User: A phenylalanine sits in one of the target strands that this binder pairs with. What are the two proteins?

Reply: The target is the ATP-binding protein of an oligopeptide/dipeptide ABC transporter from Pseudomonadota, possibly just one domain of it: MQLVFQDTLAALDRRMTVSALIAEPLAIYGIGDSASRKQRVAELLHGVGLGEDHGVLYPHQLSGGQRQRVVLARALAPKPSLLVCDEPVSALDLSVQAQIVNLLMDLQQELGLGLLFISHDLRVVRHVSDRIVVMYLGRVVEQGRADAIIDQPAHPYTQALVSAMPRLPGGFDHYVALPGEPPSPTDRPCGCPFHPRCPLARDVCRQSLPELLPLGTERQVACHLVRH

User: The starting design is a 92-residue minibinder: MSEENKLKIELDAEKKELVMSFGGVEKRYPFENGELSMSFALVINDGIILVSLNSSDEDVIKAFLKTMEEVLKKYQPDVKLEVIITKEKEKQ

In silico complex, binder last:
Amino acid sequence: MQLVFQDTLAALDRRMTVSALIAEPLAIYGIGDSASRKQRVAELLHGVGLGEDHGVLYPHQLSGGQRQRVVLARALAPKPSLLVCDEPVSALDLSVQAQIVNLLMDLQQELGLGLLFISHDLRVVRHVSDRIVVMYLGRVVEQGRADAIIDQPAHPYTQALVSAMPRLPGGFDHYVALPGEPPSPTDRPCGCPFHPRCPLARDVCRQSLPELLPLGTERQVACHLVRH
Amino acid sequence: MSEENKLKIELDAEKKELVMSFGGVEKRYPFENGELSMSFALVINDGIILVSLNSSDEDVIKAFLKTMEEVLKKYQPDVKLEVIITKEKEKQ
Repeated sequence: MQLVFQDTLAALDRRMTVSALIAEPLAIYGIGDSASRKQRVAELLHGVGLGEDHGVLYPHQLSGGQRQRVVLARALAPKPSLLVCDEPVSALDLSVQAQIVNLLMDLQQELGLGLLFISHDLRVVRHVSDRIVVMYLGRVVEQGRADAIIDQPAHPYTQALVSAMPRLPGGFDHYVALPGEPPSPTDRPCGCPFHPRCPLARDVCRQSLPELLPLGTERQVACHLVRH
Repeated sequence: MSEENKLKIELDAEKKELVMSFGGVEKRYPFENGELSMSFALVINDGIILVSLNSSDEDVIKAFLKTMEEVLKKYQPDVKLEVIITKEKEKQ
């Protein structure tokens, strides 16, 4: 029987210790006894990079990254087959985000989890995916190998997304901010959906929808200005 | 042309492969040693959905695809996702 967790990582009850919070799903699902649950909690604390001494703490005594690790340990306690994470790192600073993403990927591979990870940060893509599909206003604008897309984005929208990533050692050398606001999906422009915000827009971009065409092997781009 | 603006995922249990189609281009994930291994990211407007699955259990794979369809429908309703699961025919 498979177990799917589709929860945004819920707030931790302030009145419960870390150990009690991690053990709670085991009691709810009727898994194990008192001794085996204690052992499972200890394994989970270690597995998420916390010490056994954290188990006696309450959520307010933890950093944001430590609270996130507790939430993950709680979600993993019943040994799920699938994990859905909705913005699990959005409230964390950039260095802690990388730590949590790396932890998730290590756990996914070690435990054989199915992972659905919802985020607004392209850095997670570089760590965990072999391919990227970039969509804007319901249309595919670029797709291909993850390293190619991140290192050499071809579509102006993708270029803007990559340039907006926070600077890290070895990151992008310059920042390009997207002008304007994202339009409503119901207000899709004629032609290329990105043209109103595109620094390279030409008349053809305003008039005609670009086709998604090959660029090299296993890469496609929907931009009138990209040479194929 | 009819597949424009669509993401299509087809699990073929008889052929033991998963086929993704987007923008008219297919990516095939044949099972290796009975295991499906796939990893990709959907960057949709400002949102990202990371998909990662390694599994030899067909029921887990089907549940994952159904869950992904529900997540896309809820959080990115402008994306047209079609998930097709072709079952092996049962023998009596």

Reply: The phenylalanine is target F117. Binder strand 5 runs alongside it, while strand 4 pairs with target R131 to M135. All structures and outcomes here are computed, so every statement about binding rests on prediction, not measurement.

User: The first trial is L50Q. Binder L50, in strand 5, pairs with the backbone of target F117 and rests against F117 and V128. What happens?

Reply: Predicted binding is stronger, and this becomes the baseline. Q50 keeps those contacts and reaches target V125, while binder S52 meets target Q108. Glutamine's longer reach may suit this spot.

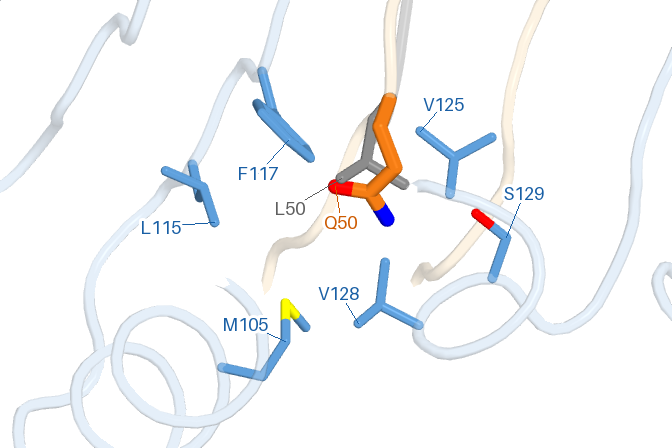
L50Q near target F117, V125 and V128, with the old side chain gray, the new one orange and target residues blue. In every panel, a dashed line is a polar contact in that particular model; the discussion ignores those that don't recur across predictions.

User: What about E4M, L42H, I48E and D57G together? Binder E4 forms a salt bridge with target R139, L42 touches V133, and I48 lies along S119 to L122 and V125. D57 has no steady partner.

Reply: Predicted binding is far weaker, and no reliable pose emerges. Burying a charge in place of I48 could be costly, but the four changes cannot be separated.

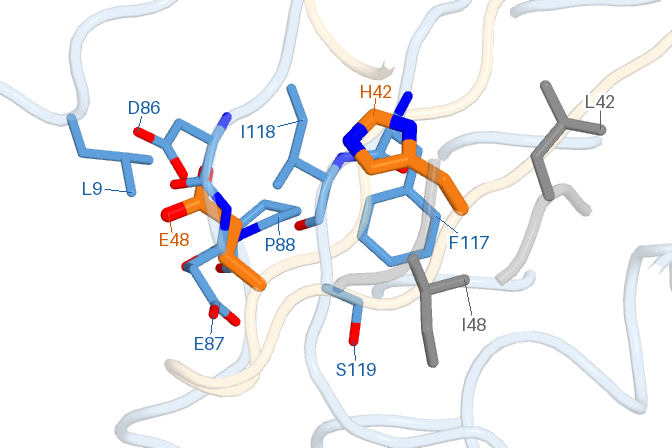
I48E and L42H, laid onto the earlier pose, with target D86, F117, I118 and S119.

User: And T67F? Binder T67, in helix 1, leans on target L116.

Reply: This gives weaker predicted binding. F67 contacts target L3 and L82 instead, and binder Q50 loses target V125. The ring may be too bulky to let the helix settle.

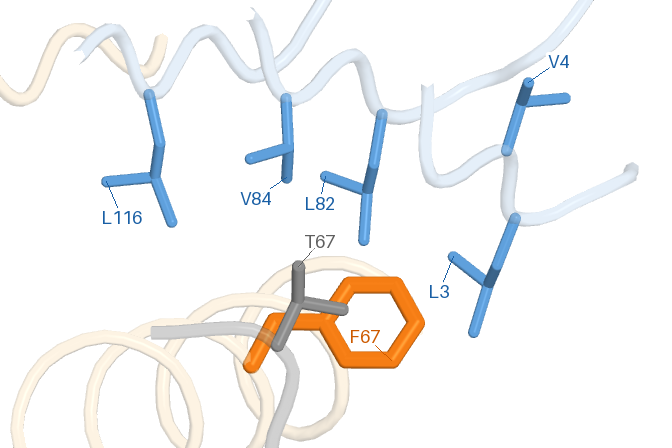
T67F with target L3, L82 and L116.

User: Next come L42V, I49L, V51K and Y75R. Binder L42 touches target V133, I49 grazes L116 to I118, V51 meets L116, and Y75 hydrogen-bonds to D86 and touches I118.

Reply: Binding is predicted to be much weaker, with no dependable pose to inspect. A lysine against hydrophobic target L116 is a plausible cause, though no change is isolated.

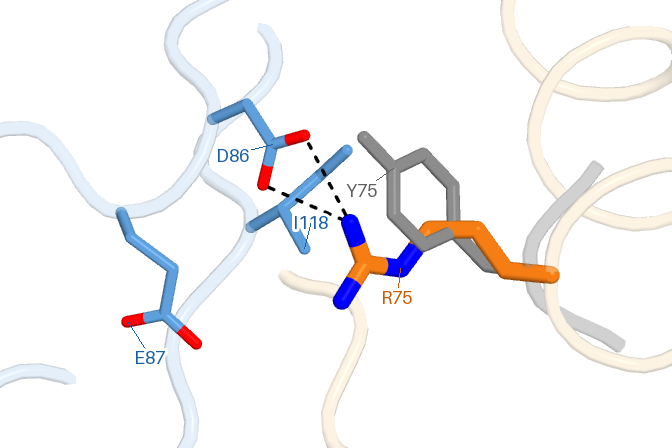
Y75R with target D86, E87 and I118.

User: What does G47T do? Binder G47, in strand 5, only brushes target S119 and H120.

Reply: Predicted binding is about the same, so the baseline stays. T47 rests on target H120, and binder Q50 trades its contact with target V125 for a hydrogen bond to S129. These shifts may cancel out.

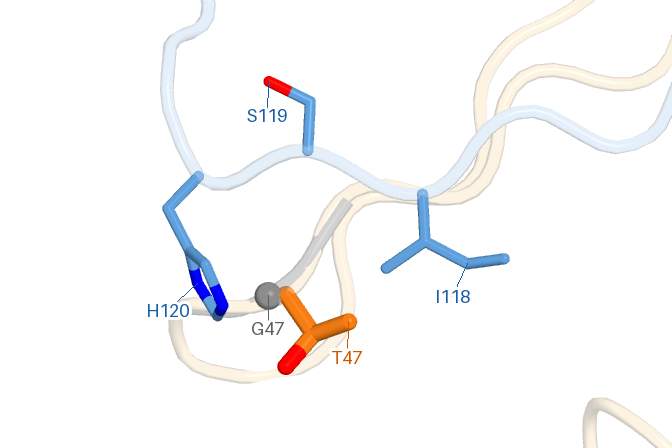
G47T with target I118, S119 and H120.

User: How about F40D? Binder F40, in strand 4, lies against target R131.

Reply: It makes little difference to predicted binding and is not kept. D40 only skims target S129 to R131, while binder E4 gains a salt bridge to target R188. The aromatic ring appears dispensable.

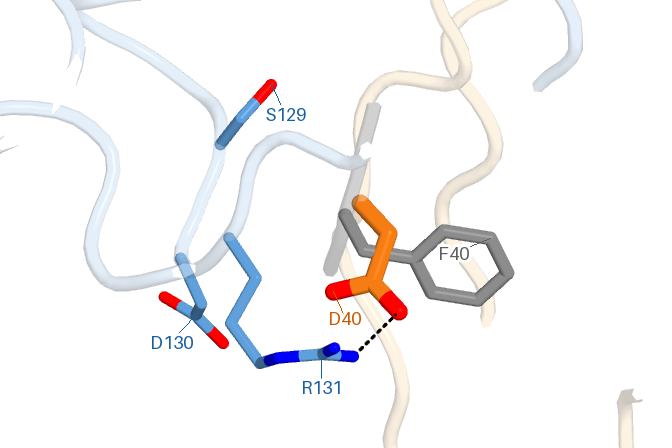
F40D with target S129, D130 and R131.

User: And next door, S39E? Binder S39 hydrogen-bonds to the backbones of target V128 and D130, and nestles against D130.

Reply: Predicted binding becomes far weaker. E39 touches target S129, loses those hydrogen bonds and brings its negative charge close to D130. Repulsion and the disrupted strand pairing probably both contribute.

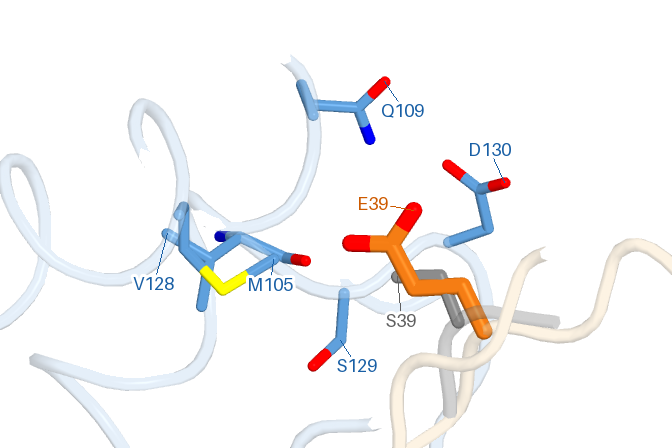
S39E with target V128, S129 and D130.

User: Take K27L, F40D, N45D and G47T together. Binder K27, in strand 3, is near the like charge of target R131, which F40 touches. In this baseline, loop residue N45 grazes target M135, L137 and Y157, and G47 grazes S119 and H120.

Reply: The result is stronger predicted binding, and all four enter the baseline. L27 meets target V133, D40 forms a salt bridge with R131, and D45 hydrogen-bonds with M135, L137 and Y157. T47 makes only glancing contact. Better charge matching around R131 may help, but F40D and G47T were each neutral alone, and no single change can take the credit.

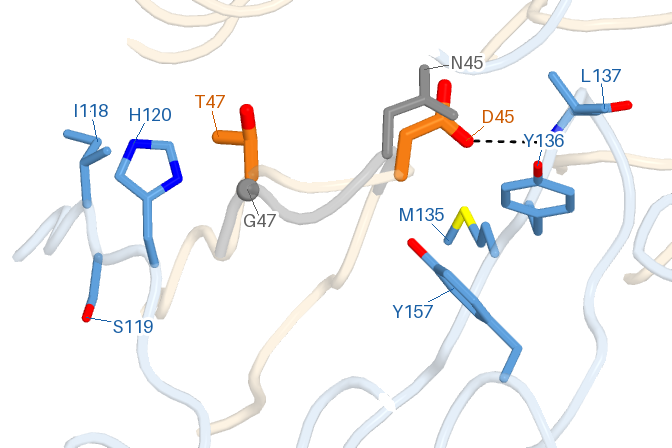
N45D and G47T with target S119, H120, M135, L137 and Y157.

User: What about K74L? Binder K74, in helix 1, has faint contact with target Q6 and D86.

Reply: Predicted binding holds level, and the baseline stands. L74 finds no steady partner, so this position probably lies outside the working interface.

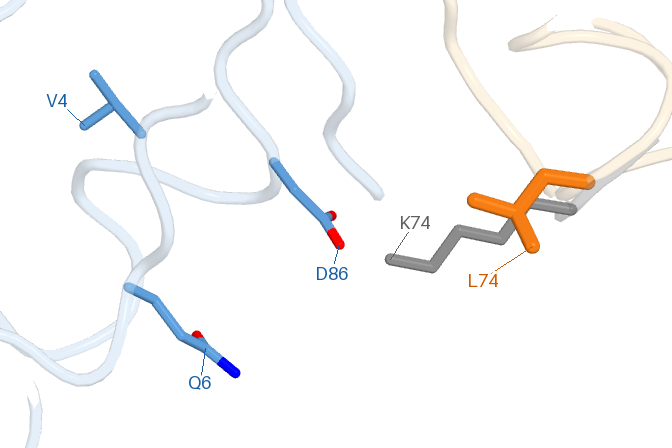
K74L with target V4, Q6 and D86.

User: In the same helix, binder M68 sits on target L116. What does M68K do?

Reply: Binding is predicted to be weaker. K68 still touches L116, but binder D40 loses its hydrogen bond and packing with target R131. Placing a charge beside a hydrophobic side chain is the likely cost.

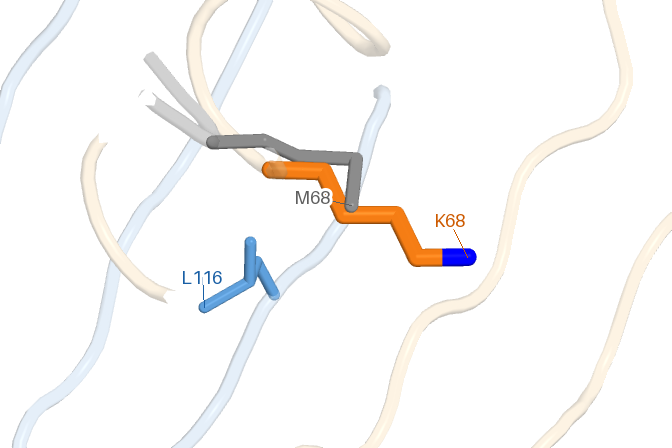
M68K with target L116.

User: And D40E? Binder D40 lies near target D130 and holds R131 through packing, a salt bridge and a hydrogen bond to its backbone.

Reply: There is no real shift in predicted binding, so D40 stays. E40 keeps the salt bridge and packing, drops the hydrogen bond and avoids D130. Either acid seems to serve.

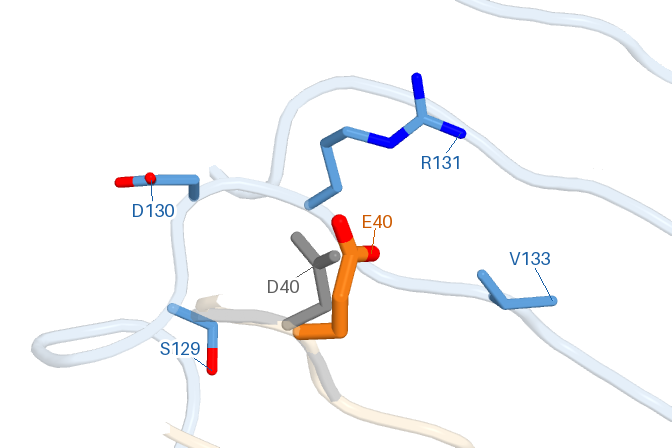
D40E with target D130, R131 and V133.

User: How does T67I fare? Binder T67 now touches target L82 and L116.

Reply: Predicted binding is essentially unchanged, and T67 remains. I67 contacts target V4 and L82. Like phenylalanine, it leaves L116, which suggests that the ring's earlier penalty comes from its size or shape.

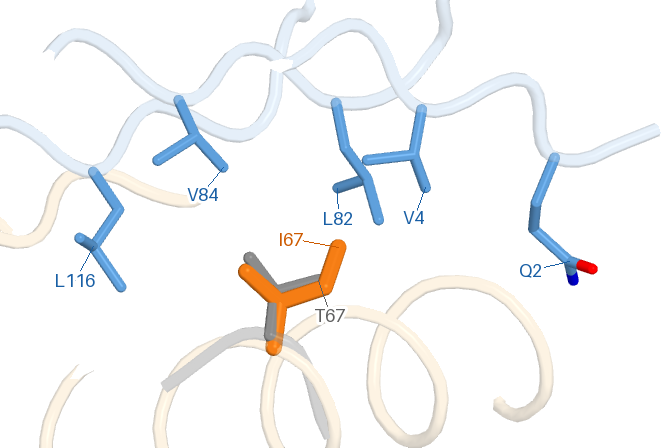
T67I with target V4, L82 and L116.

User: What about G23Q? Binder G23 is in a loop, just within reach of target G138 and R139.

Reply: Predicted binding is stronger, making this the baseline. Q23 hydrogen-bonds to the backbones of target G138 and V140 and rests on V140. Binder G24 also gains a hydrogen bond to target Q220, although D40 loses its salt bridge. The amide probably anchors the loop in a way glycine cannot.

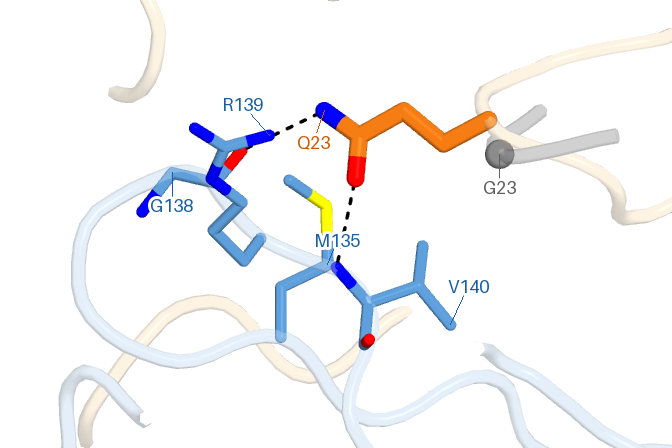
G23Q, with the old binder laid onto the new pose, near target G138, R139 and V140.

User: Consider S39T, Q50Y, L53A and D57Q. Binder S39 bonds to the backbones of target V128 and D130, and Q50 engages F117, V125 and V128. L53 skims target Q108, L113 and G114, while D57 has no steady contact.

Reply: Together they make predicted binding much weaker. T39 loses the bond to target V128, Y50 spreads onto M105, L115 and S129, A53 just brushes G114, and Q57 stays free. Binder Q23 also loses its packing on target V140. Crowding by tyrosine or the lost bond could be responsible, but neither is isolated.

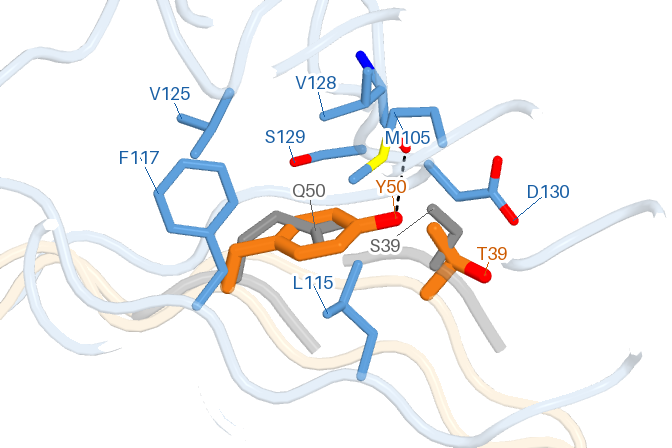
Q50Y and S39T with target M105, F117, V128, S129 and D130.

User: What does S39R do to a position that bonds with the backbones of target V128 and D130?

Reply: Predicted binding stays much as it is, and S39 is retained. R39 preserves both bonds, adds one to the backbone of target H127 and touches V128. Since a long side chain fits, glutamate's problem is more likely its charge than its length.

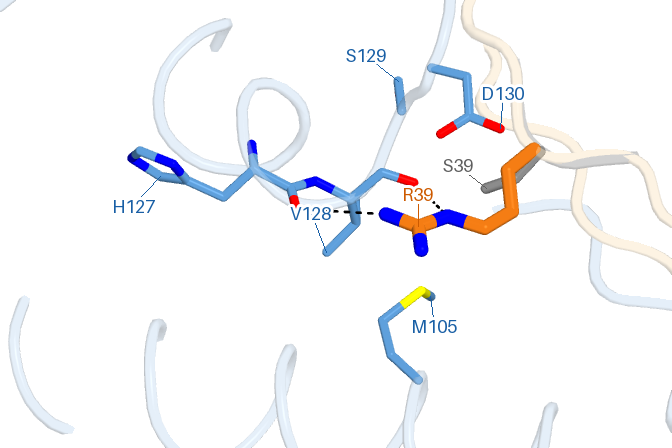
S39R with target H127, V128 and D130.

User: And Q76M? Binder Q76, in a loop, touches target G138 and hydrogen-bonds to its backbone.

Reply: The predicted strength is similar, so the change is not adopted. M76 lies against target M135 instead, perhaps exchanging a polar contact for a hydrophobic one of comparable value.

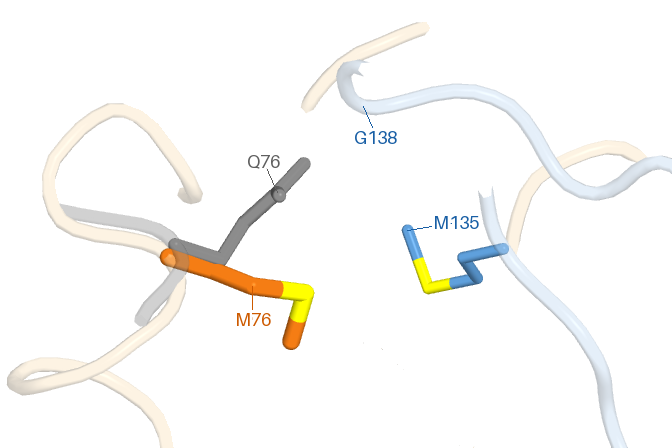
Q76M with target M135 and G138.

User: Which design is best overall?

Reply: The one carrying G23Q, K27L, F40D, N45D, G47T and L50Q. Its modelled interface is confident, and its predicted binding is far stronger than the starting design's: MSEENKLKIELDAEKKELVMSFQGVELRYPFENGELSMSDALVIDDTIIQVSLNSSDEDVIKAFLKTMEEVLKKYQPDVKLEVIITKEKEKQ

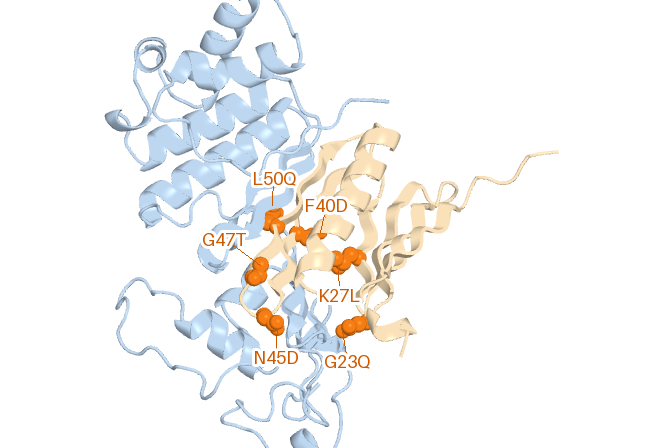
The whole final complex, with the target pale blue, the binder pale orange and side chains that differ from the start as orange spheres.

User: So what does this target want from a binder?

Reply: The predictions favor backbone pairing along two target strands. Binder A41, V43 and D45 follow target R131 to M135, while I48, Q50 and S52 follow S119 back to L115. Hydrophobic side chains fill in around them: binder L42 on target V133 and M135, I48 against L122 and V125, and V51, F64, M68 and V71 on L116. Most of these are supported by their contacts rather than by isolated changes.

The clearest individual gains in predicted binding come from glutamine at binder position 50, beside target F117 and V128, and at position 23, against the backbone of G138 and V140. Leucine at binder position 27 and aspartate at 45 are favored only as part of a group. Position 39 accepts serine or arginine, both bonding to the backbone of target V128, while 40, 47, 74 and 76 tolerate the alternatives tried.

The predictions argue against glutamate at binder position 39 beside target D130, lysine at 68 against target L116, and a bulky aromatic ring at 67.